Side-chain changes in a minibinder against a DUF1844 domain-containing protein

The target is a bacterial DUF1844 domain-containing protein.

Target sequence: MSENNQKSEALFMQLVLTFQMAAWQQMGKIKNPLTDKVERDLYQAQYSIDILEMLRSKTAGNLNDNEKQFLNKILSELQLNYIDEMSKEKKEREQKKETVKEEQGAEVKEEEKETAVKEKDEKNQEEKPKKSQKTGGEKSRRKSSKK

Starting binder sequence: QKDKAKEALDFLEILMKYFPDDPLLNYLFRFFMQVLAAKAKKEGGDDDDDDDFDEDEEEYFDEFIEDFIKYFKDLIKIYEEEDQ

Here is the predicted structure of the unmutated complex.
Amino acid sequence: MSENNQKSEALFMQLVLTFQMAAWQQMGKIKNPLTDKVERDLYQAQYSIDILEMLRSKTAGNLNDNEKQFLNKILSELQLNYIDEMSKEKKEREQKKETVKEEQGAEVKEEEKETAVKEKDEKNQEEKPKKSQKTGGEKSRRKSSKK
Amino acid sequence: QKDKAKEALDFLEILMKYFPDDPLLNYLFRFFMQVLAAKAKKEGGDDDDDDDFDEDEEEYFDEFIEDFIKYFKDLIKIYEEEDQ
């Protein structure tokens, strides 16, 4: 194997490793080296992965087996990691939304009680609250969690 | 373990002599510094739980470092031979 093929393979692997590391940083797996902070940006991570997919497409038929296998392995791992990070981010957003809904729900419930006293007087008197209902625990998460 | 990350940092310093303003090499250097620092923290027994590096990820990063050193050593040899 000539030294030119060795150089080309080494440069190719270096390029792939570069975008792999960038995607890792953008997925939040390492800190941004410039800011020393974890800066997750999954849109940028997808862009880095898209570049590697474009590289695979444009080089199709011109890679040796090592280069092809290496690029395919890295892309598969990055795509799986990306999907996992998207799921984590979605879960974090849903948890935050549920917390806000719980606070607003309780707040609205208390406001409605006070505001609707004019109309719901009898209903409130017979409602659930007996004491600990607050009820079935704090807020009776079963129903009062509204979800 | 520590030896591999330190070896990678020493190797990157050599590469940066050939590519002194390459932002990619600076990025890689700082990446390896993070890996080295994370490993030293684990050896100190201070297991910051939920650090993002579980055991599988640590092996994956070690493989990355070994691959990087392997392929960039080939480049250094080629450039040194071209200077003859």

All structures and binding outcomes described here are computational predictions, and none has been measured.

1. Tyr27→Leu/Gln34→Thr/Glu57→Lys leaves predicted binding about level with the starting design, which remains the incumbent. In that design, binder Tyr27 (helix 2) rests against target Met21 and Pro33, Gln34 (helix 2) hydrogen-bonds to the backbone of target Lys31, and Glu57 (helix 3) forms a salt bridge with target Lys29. The changes shorten the first two side chains and reverse the charge of the third. The candidate cannot be placed reliably on the target, so the contacts do not explain the tie.

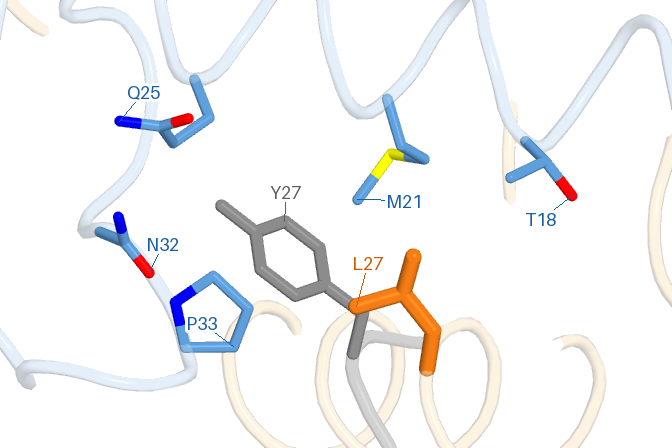
Binder Tyr27→Leu near target Met21, Gln25 and Pro33, with the old side chain in gray, the new one in orange and target residues in blue. Dashes in these pictures mark polar contacts in a single prediction; some don't hold up in repeat predictions, and the text doesn't count them.

2. Phe68→His is expected to give a weaker binder and is not kept. Phe68, on binder helix 3, only grazes target Leu17, and the model gives no dependable position for the histidine. A more polar ring may suit this greasy neighborhood poorly, or it may disturb the binder's own packing.

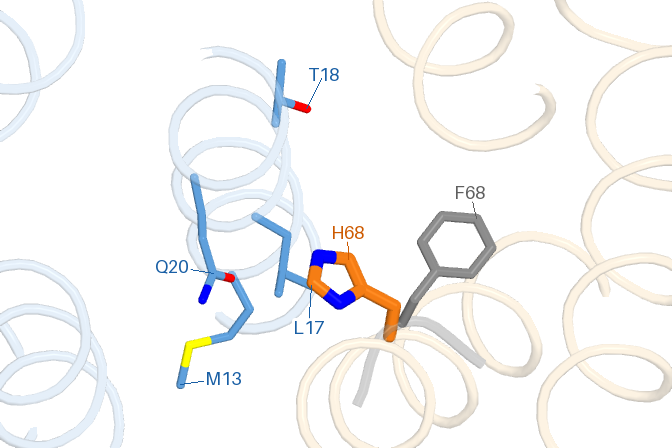
Binder Phe68→His, laid onto the incumbent's pose, near target Met13, Leu17 and Gln20.

3. Leu28→Phe/Phe64→Asn/Glu81→Ala comes out behind the incumbent in the prediction. Binder Leu28 (helix 2) and Phe64 (helix 3) both lie against target Met21, and Phe64 also covers target Leu17 and Gln20. The candidate's binding mode is uncertain. Ala81 removes an acid that sits near target Glu3, which ought to be harmless, so a polar amide or added bulk beside Met21 is the likelier cost, although the changes are not tested separately.

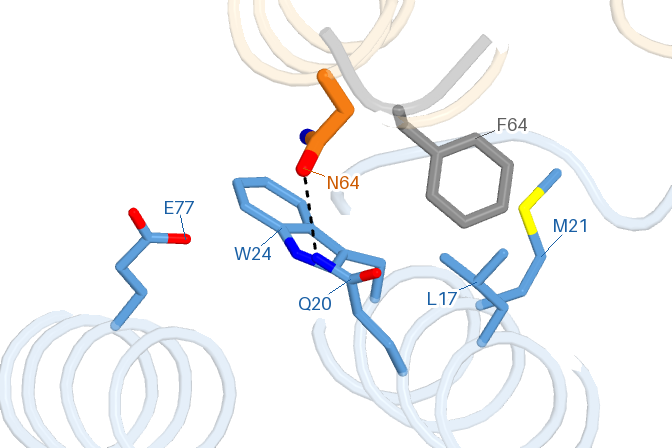
Binder Phe64→Asn among target Leu17, Gln20, Met21 and Trp24.

4. Leu24→Lys/Tyr27→Asp/Phe31→Leu is predicted to destabilize the complex and is set aside. All three positions lie on binder helix 2, where Leu24 meets target Thr18, Tyr27 meets Met21 and Pro33, and Phe31 meets Met21 and Ile30. No trustworthy arrangement emerges for the candidate. Introducing charges, which are costly to shield from water, while also shrinking Phe31 plausibly spoils this nonpolar face.

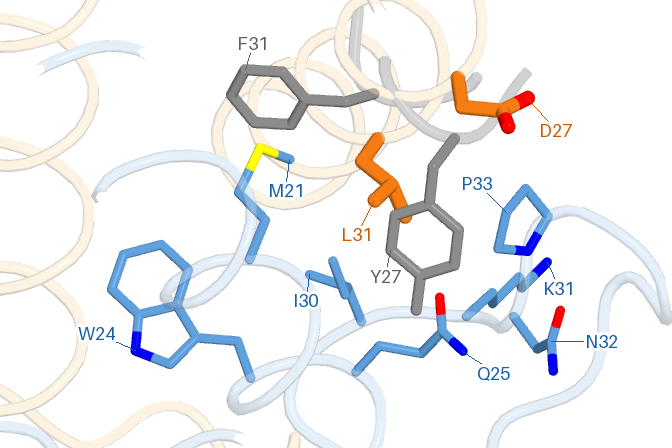
Binder Phe31→Leu and Tyr27→Asp near target Met21, Ile30 and Pro33.

5. Phe64→Ala/Tyr71→Glu/Ile78→Glu also falls behind in the prediction. These residues run along binder helix 3, with Phe64 over target Leu17, Gln20 and Met21, Tyr71 against Met13, and Ile78 against Lys7. The new contacts cannot be read with confidence. Glu78 could in principle pair with target Lys7, but the combination strips much of the hydrophobic surface from an already acidic helix, which may account for the loss.

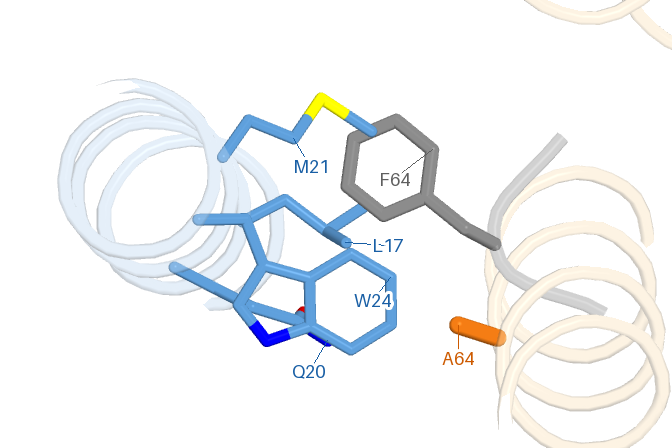
Binder Phe64→Ala facing target Leu17, Gln20, Met21 and Trp24.

6. Leu28→Val/Phe72→Gln/Leu75→Ser is expected to bind more weakly, and the starting design stays in place. There, binder Leu28 touches target Met21, while on helix 3 Phe72 touches target Gln14 and Leu75 touches Ala10 and Leu11. The model does not settle on a placement for the candidate. Each replacement is smaller or more polar, so lost nonpolar packing is a reasonable explanation, though it cannot be assigned to one position.

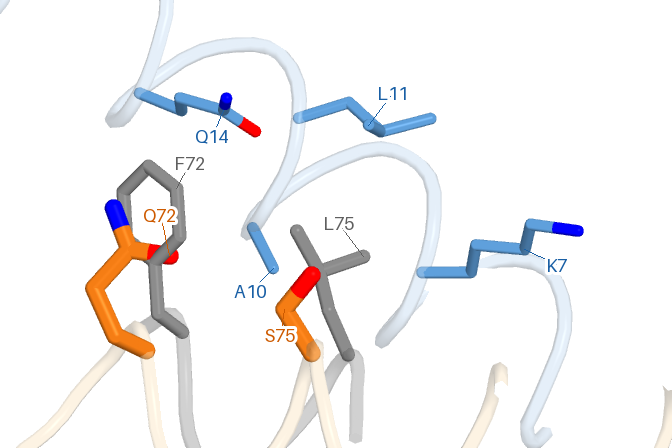
Binder Leu75→Ser and Phe72→Gln, laid onto the incumbent's pose, near target Ala10, Leu11 and Gln14.

7. Asp74→Met is predicted to stabilize the complex, and this candidate becomes the incumbent. Asp74, on binder helix 3, only brushes target Gln6, whereas methionine lies against target Ala10. A long, flexible side chain probably covers this small nonpolar spot better than a short carboxylate can. Helix 2 also adjusts: binder Phe31 gains target Gln25 and Pro33, Tyr27 exchanges target Met21 for Leu34, and Leu24 leaves target Thr18.

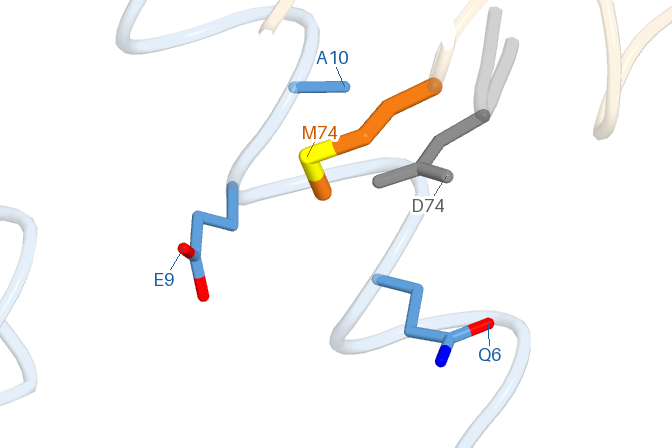
Binder Asp74→Met beside target Gln6, Glu9 and Ala10.

8. Phe31→Met/Val35→Thr/Ile78→Val comes out behind the Met74 incumbent in the prediction. Binder Phe31 spans target Met21, Gln25, Ile30 and Pro33, Val35 adjoins Ile30 one helical turn along, and Ile78 meets target Gln6 and Lys7. The candidate's pose is unreliable. Giving up the flat ring and placing a hydroxyl beside Ile30 may loosen the binder's hold on this target loop, but neither effect is isolated.

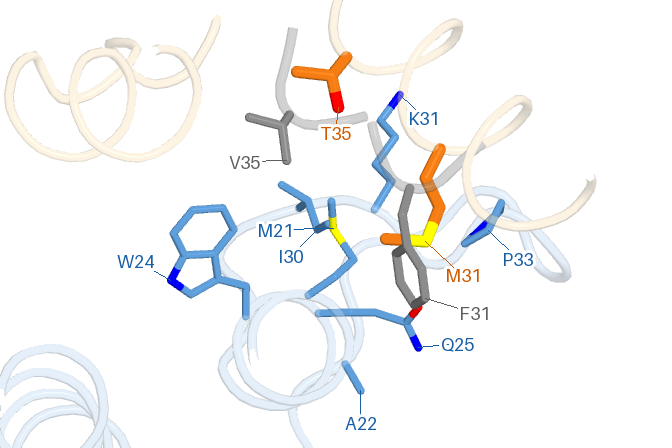
Binder Phe31→Met and Val35→Thr near target Met21, Gln25, Ile30 and Pro33.

9. Arg30→Ala/Gln34→Phe/Asp67→Phe is expected to be a weaker binder and is not carried forward. On binder helix 2, Ala30 loses the arginine's contact with target Pro33, and Phe34 keeps Pro33 but forfeits the glutamine's hydrogen bond to target Asp36. On helix 3, Phe67 retains target Phe70 and adds Leu17 at the expense of a salt bridge with Lys73. The binder shifts, bringing its Phe68 onto target Leu17 and Met21 while its Tyr27 and Phe31 leave Pro33. The added packing apparently fails to repay the losses along the loop and at Lys73.

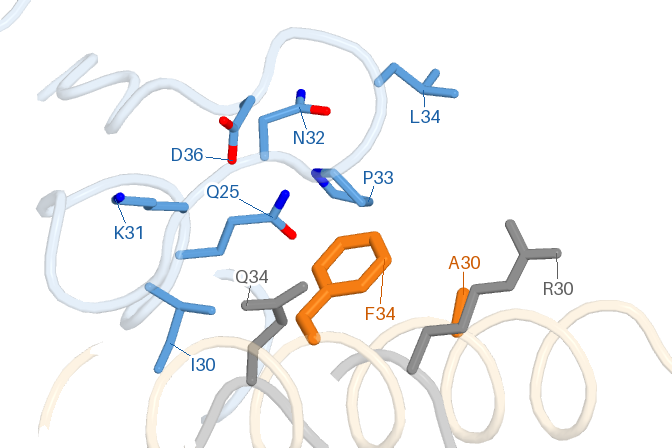
Binder Gln34→Phe and Arg30→Ala beside the target loop containing Lys31, Pro33 and Asp36.

10. Tyr60→Gln/Asp67→Gly/Phe72→His makes little difference to predicted binding, so the incumbent stands. All three changes are on binder helix 3. Gln60 gives up the tyrosine's contact with target Trp24 but stays against Glu77 and hydrogen-bonds to Asn81. Gly67 loses target Phe70 and the Lys73 salt bridge, and only skims Leu17. His72 remains against target Gln14 and adds a hydrogen bond to it. The new polar contacts may offset the losses, and the tie suggests that the Lys73 bridge is dispensable in this setting.

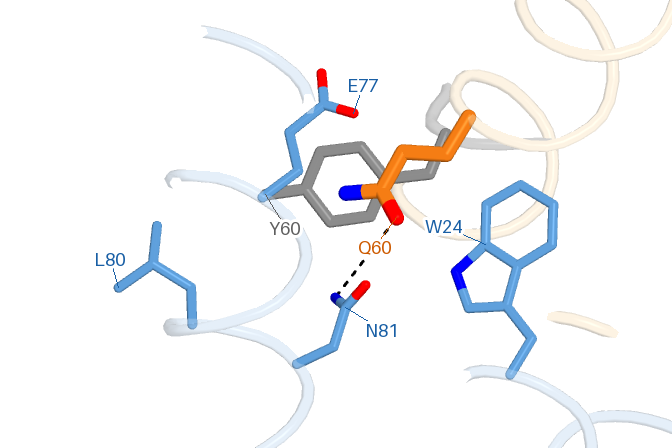
Binder Tyr60→Gln near target Trp24, Glu77 and Asn81.

11. Glu63→Ser comes out about even in the prediction and is not adopted. In the incumbent, Glu63 on binder helix 3 sits close to the like charge of target Glu77. Serine removes that pairing but scarcely reaches target Lys73. Elsewhere, binder Tyr27 regains target Met21 while Phe31 loses Gln25 and Pro33. The repulsion may be mild to begin with, as it often is between side chains exposed to water.

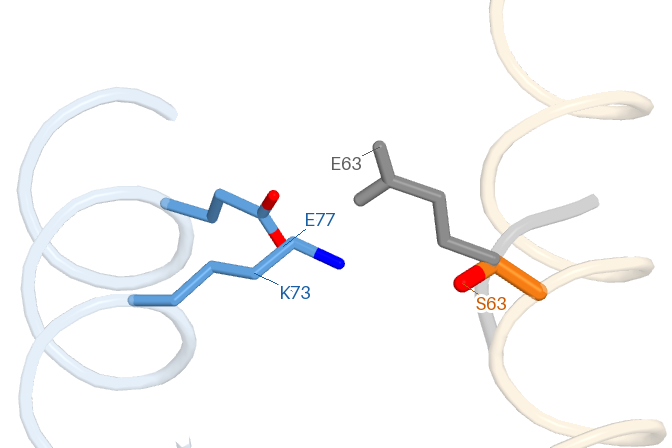
Binder Glu63→Ser near target Lys73 and Glu77.

12. Ala38→Gln has no clear effect on predicted stability, and the incumbent is retained. Ala38, on binder helix 2, makes no lasting contact with the target. Glutamine extends just far enough to brush target Lys29 and Ile30. In this pose there seems to be room for the longer side chain but little for it to gain.

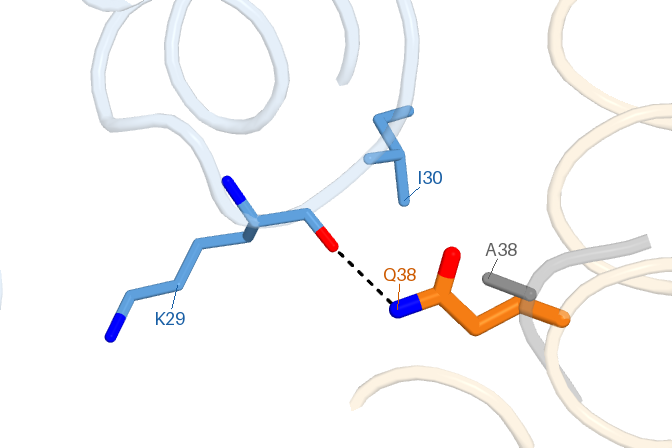
Binder Ala38→Gln near target Lys29 and Ile30, with the old binder laid onto the new pose.

13. Met74→Arg is expected to bind about as well as the incumbent, which keeps its methionine. Arginine preserves the contact with target Ala10, adds Gln6 and forms a salt bridge with Glu9, while binder Phe31 trades target Gln25 and Pro33 for Trp24. Both side chains offer a long aliphatic stretch that aspartate lacks. Reaching Ala10 may therefore matter more than the charge at the tip.

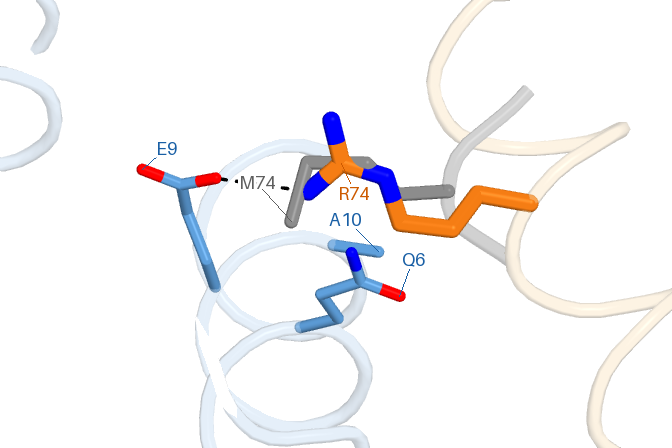
Binder Met74→Arg beside target Gln6, Glu9 and Ala10.

14. Phe31→Leu/Asp67→Phe/Met74→Tyr is predicted to destabilize the complex severely and is discarded. The changes remove the binder ring that links target Met21 to the Ile30–Pro33 loop, the acid paired with target Lys73, and the flexible chain over target Ala10. With no credible pose, the cause is unresolved. Leu31 and Phe67 have each appeared in an earlier candidate that fell behind, though never alone.

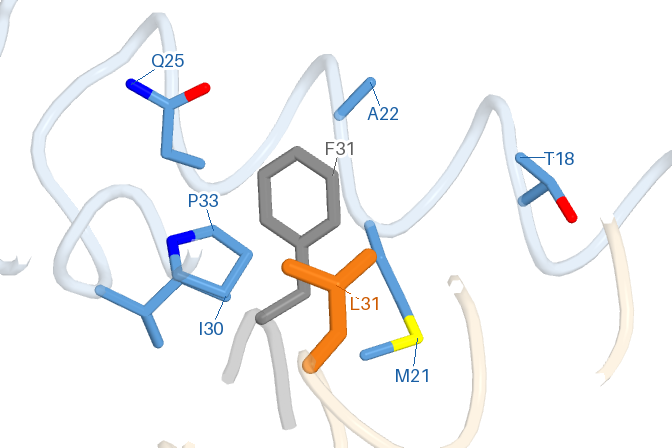
Binder Phe31→Leu near target Met21, Gln25, Ile30 and Pro33.

15. Lys41→Glu/Asp52→Glu/Phe64→Val comes out far ahead in the prediction and becomes the incumbent, with Met74 retained. Binder positions 41 (helix 2) and 52 (helix 3) have no persistent target contact before or after. Val64 keeps the phenylalanine's contacts with target Met21 and Trp24 but releases Leu17. The binder moves, so that its Leu28 reaches target Leu17 and its Val35 reaches Met21, while its Phe72 and Leu75 leave Gln14 and Ala10. Valine may be compact enough to allow this reseating while supplying nonpolar surface that asparagine and alanine lack. That remains an inference, since the two glutamates could contribute indirectly.

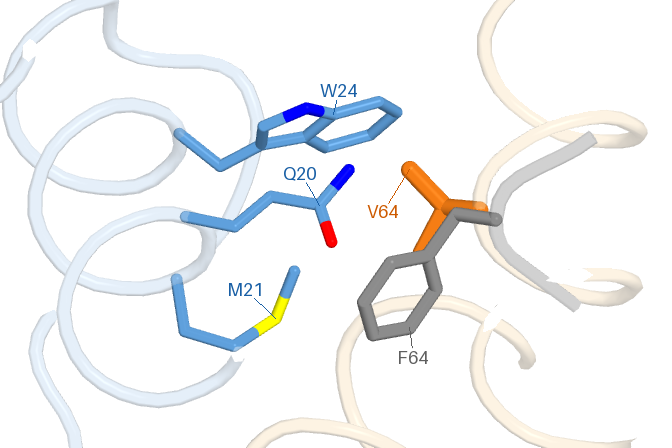
Binder Phe64→Val facing target Gln20, Met21 and Trp24, with the old binder laid onto the new pose.

16. Ala38→Gln, now made in the Val64 incumbent, is expected to give a much weaker binder and is not kept. Here binder Ala38 already grazes target Lys29 and Ile30. Glutamine hydrogen-bonds to the backbone of target Lys29 and Lys31, and binder Glu41 gains a salt bridge with Lys31. However, the pose shifts: binder Val35 leaves target Met21, and Tyr60 loses its hydrogen bond to the backbone of target Leu80. The space available in candidate 12 seems to have closed, so that the longer side chain now displaces the binder despite its new bonds.

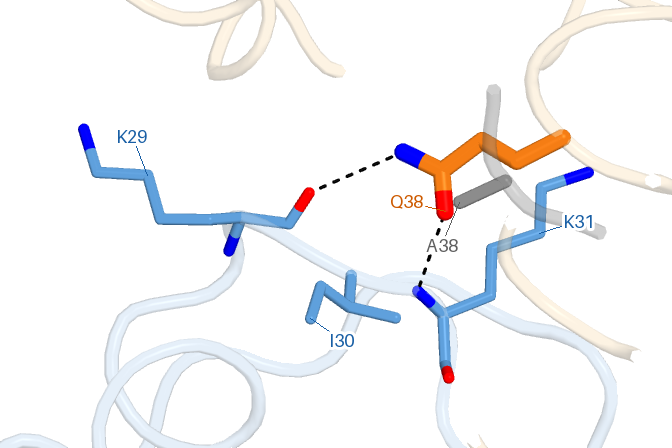
Binder Ala38→Gln beside target Lys29, Ile30 and Lys31, with the old binder laid onto the new pose.

17. Ile78→Val leaves the predicted complex about as stable as before, and isoleucine is retained. Near the end of binder helix 3, Ile78 touches target Gln6, and valine touches both Gln6 and Lys7. This peripheral site appears indifferent to one methyl group, which hints that the loss in candidate 8 arose at positions 31 or 35, albeit in a different background.

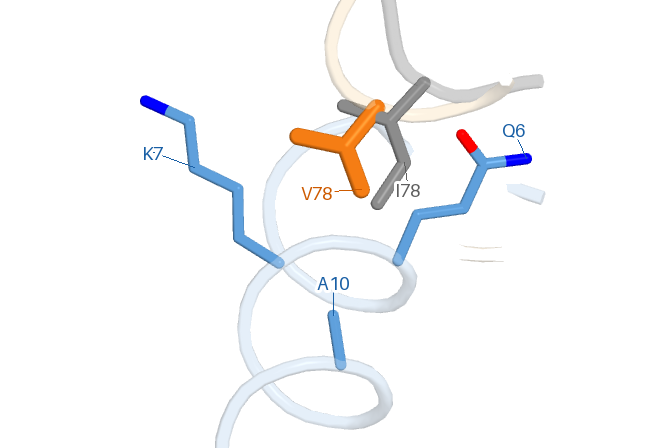
Binder Ile78→Val near target Gln6, Lys7 and Ala10.

18. Phe68→His, repeated in the Val64 incumbent, falls far behind in the prediction. Binder Phe68 now lies against target Leu17 and Met21. Histidine keeps both contacts and adds a hydrogen bond to target Gln14, but the binder shifts, and its Leu28, Gln34 and Val35 lose target Leu17, Ile30 and Met21, respectively. A polar ring probably fits this hydrophobic center poorly. The penalty is larger than in candidate 2, consistent with Phe68 now being more fully engaged.

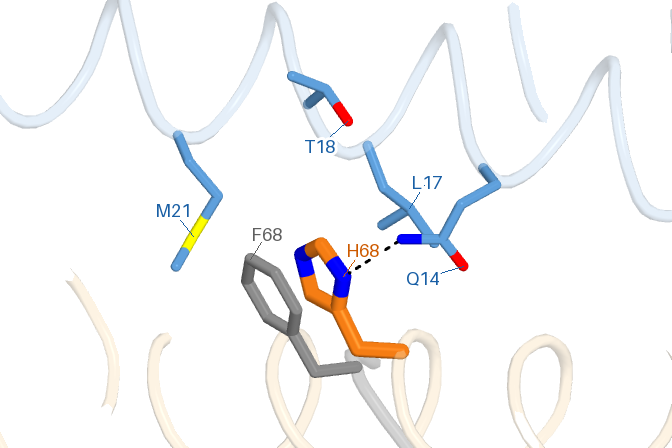
Binder Phe68→His near target Gln14, Leu17 and Met21, with the old binder laid onto the new pose.

The best design overall is candidate 15, which carries Lys41→Glu/Asp52→Glu/Phe64→Val/Asp74→Met. It is predicted to bind far more strongly than the starting design, and its interface is modelled with confidence.

Final binder sequence: QKDKAKEALDFLEILMKYFPDDPLLNYLFRFFMQVLAAKAEKEGGDDDDDDEFDEDEEEYFDEVIEDFIKYFKMLIKIYEEEDQ

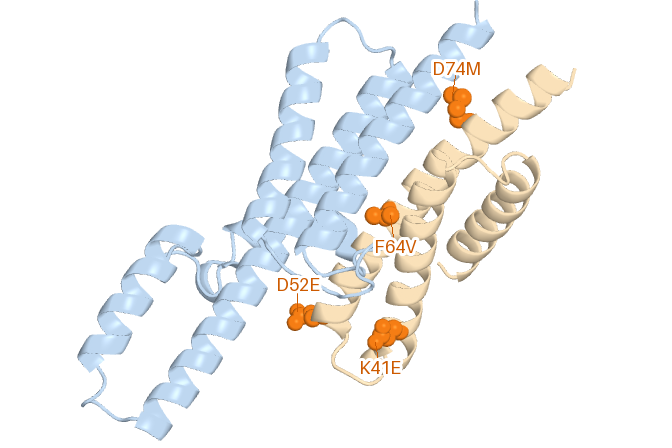
The whole final complex, with the target in pale blue, the binder in pale orange and side chains that differ from the start as orange spheres.

The predictions favor a binder that covers target Met13, Leu17, Met21 and Trp24, together with loop residues Ile30 and Pro33, using nonpolar side chains of the right size. Binder Leu28, Phe31, Val35, Phe61, Val64, Phe68 and Tyr71 supply most of this surface. The best-supported preferences, each from single changes, are phenylalanine over histidine at 68, a long side chain such as methionine or arginine at 74 to reach target Ala10, and alanine over glutamine at 38 in the final pose. A compact hydrophobic residue at 64 and an aromatic ring at 31 are also favored, although that evidence comes only from combined changes.

Around this center, binder Tyr60 lies against target Trp24 and hydrogen-bonds to Leu80 and Asp84. Binder Glu57 pairs with target Lys29 and Lys88, Asp67 with Lys73, and Glu82 with Lys7. Such polar contacts appear more negotiable, since earlier designs tolerate changes at 57, 60, 63 and 67. The predictions argue against placing polar or charged groups on the nonpolar center, crowding the target's Lys29–Lys31 loop, and adding hydrogen bonds or salt bridges at the cost of packing around Leu17 and Met21.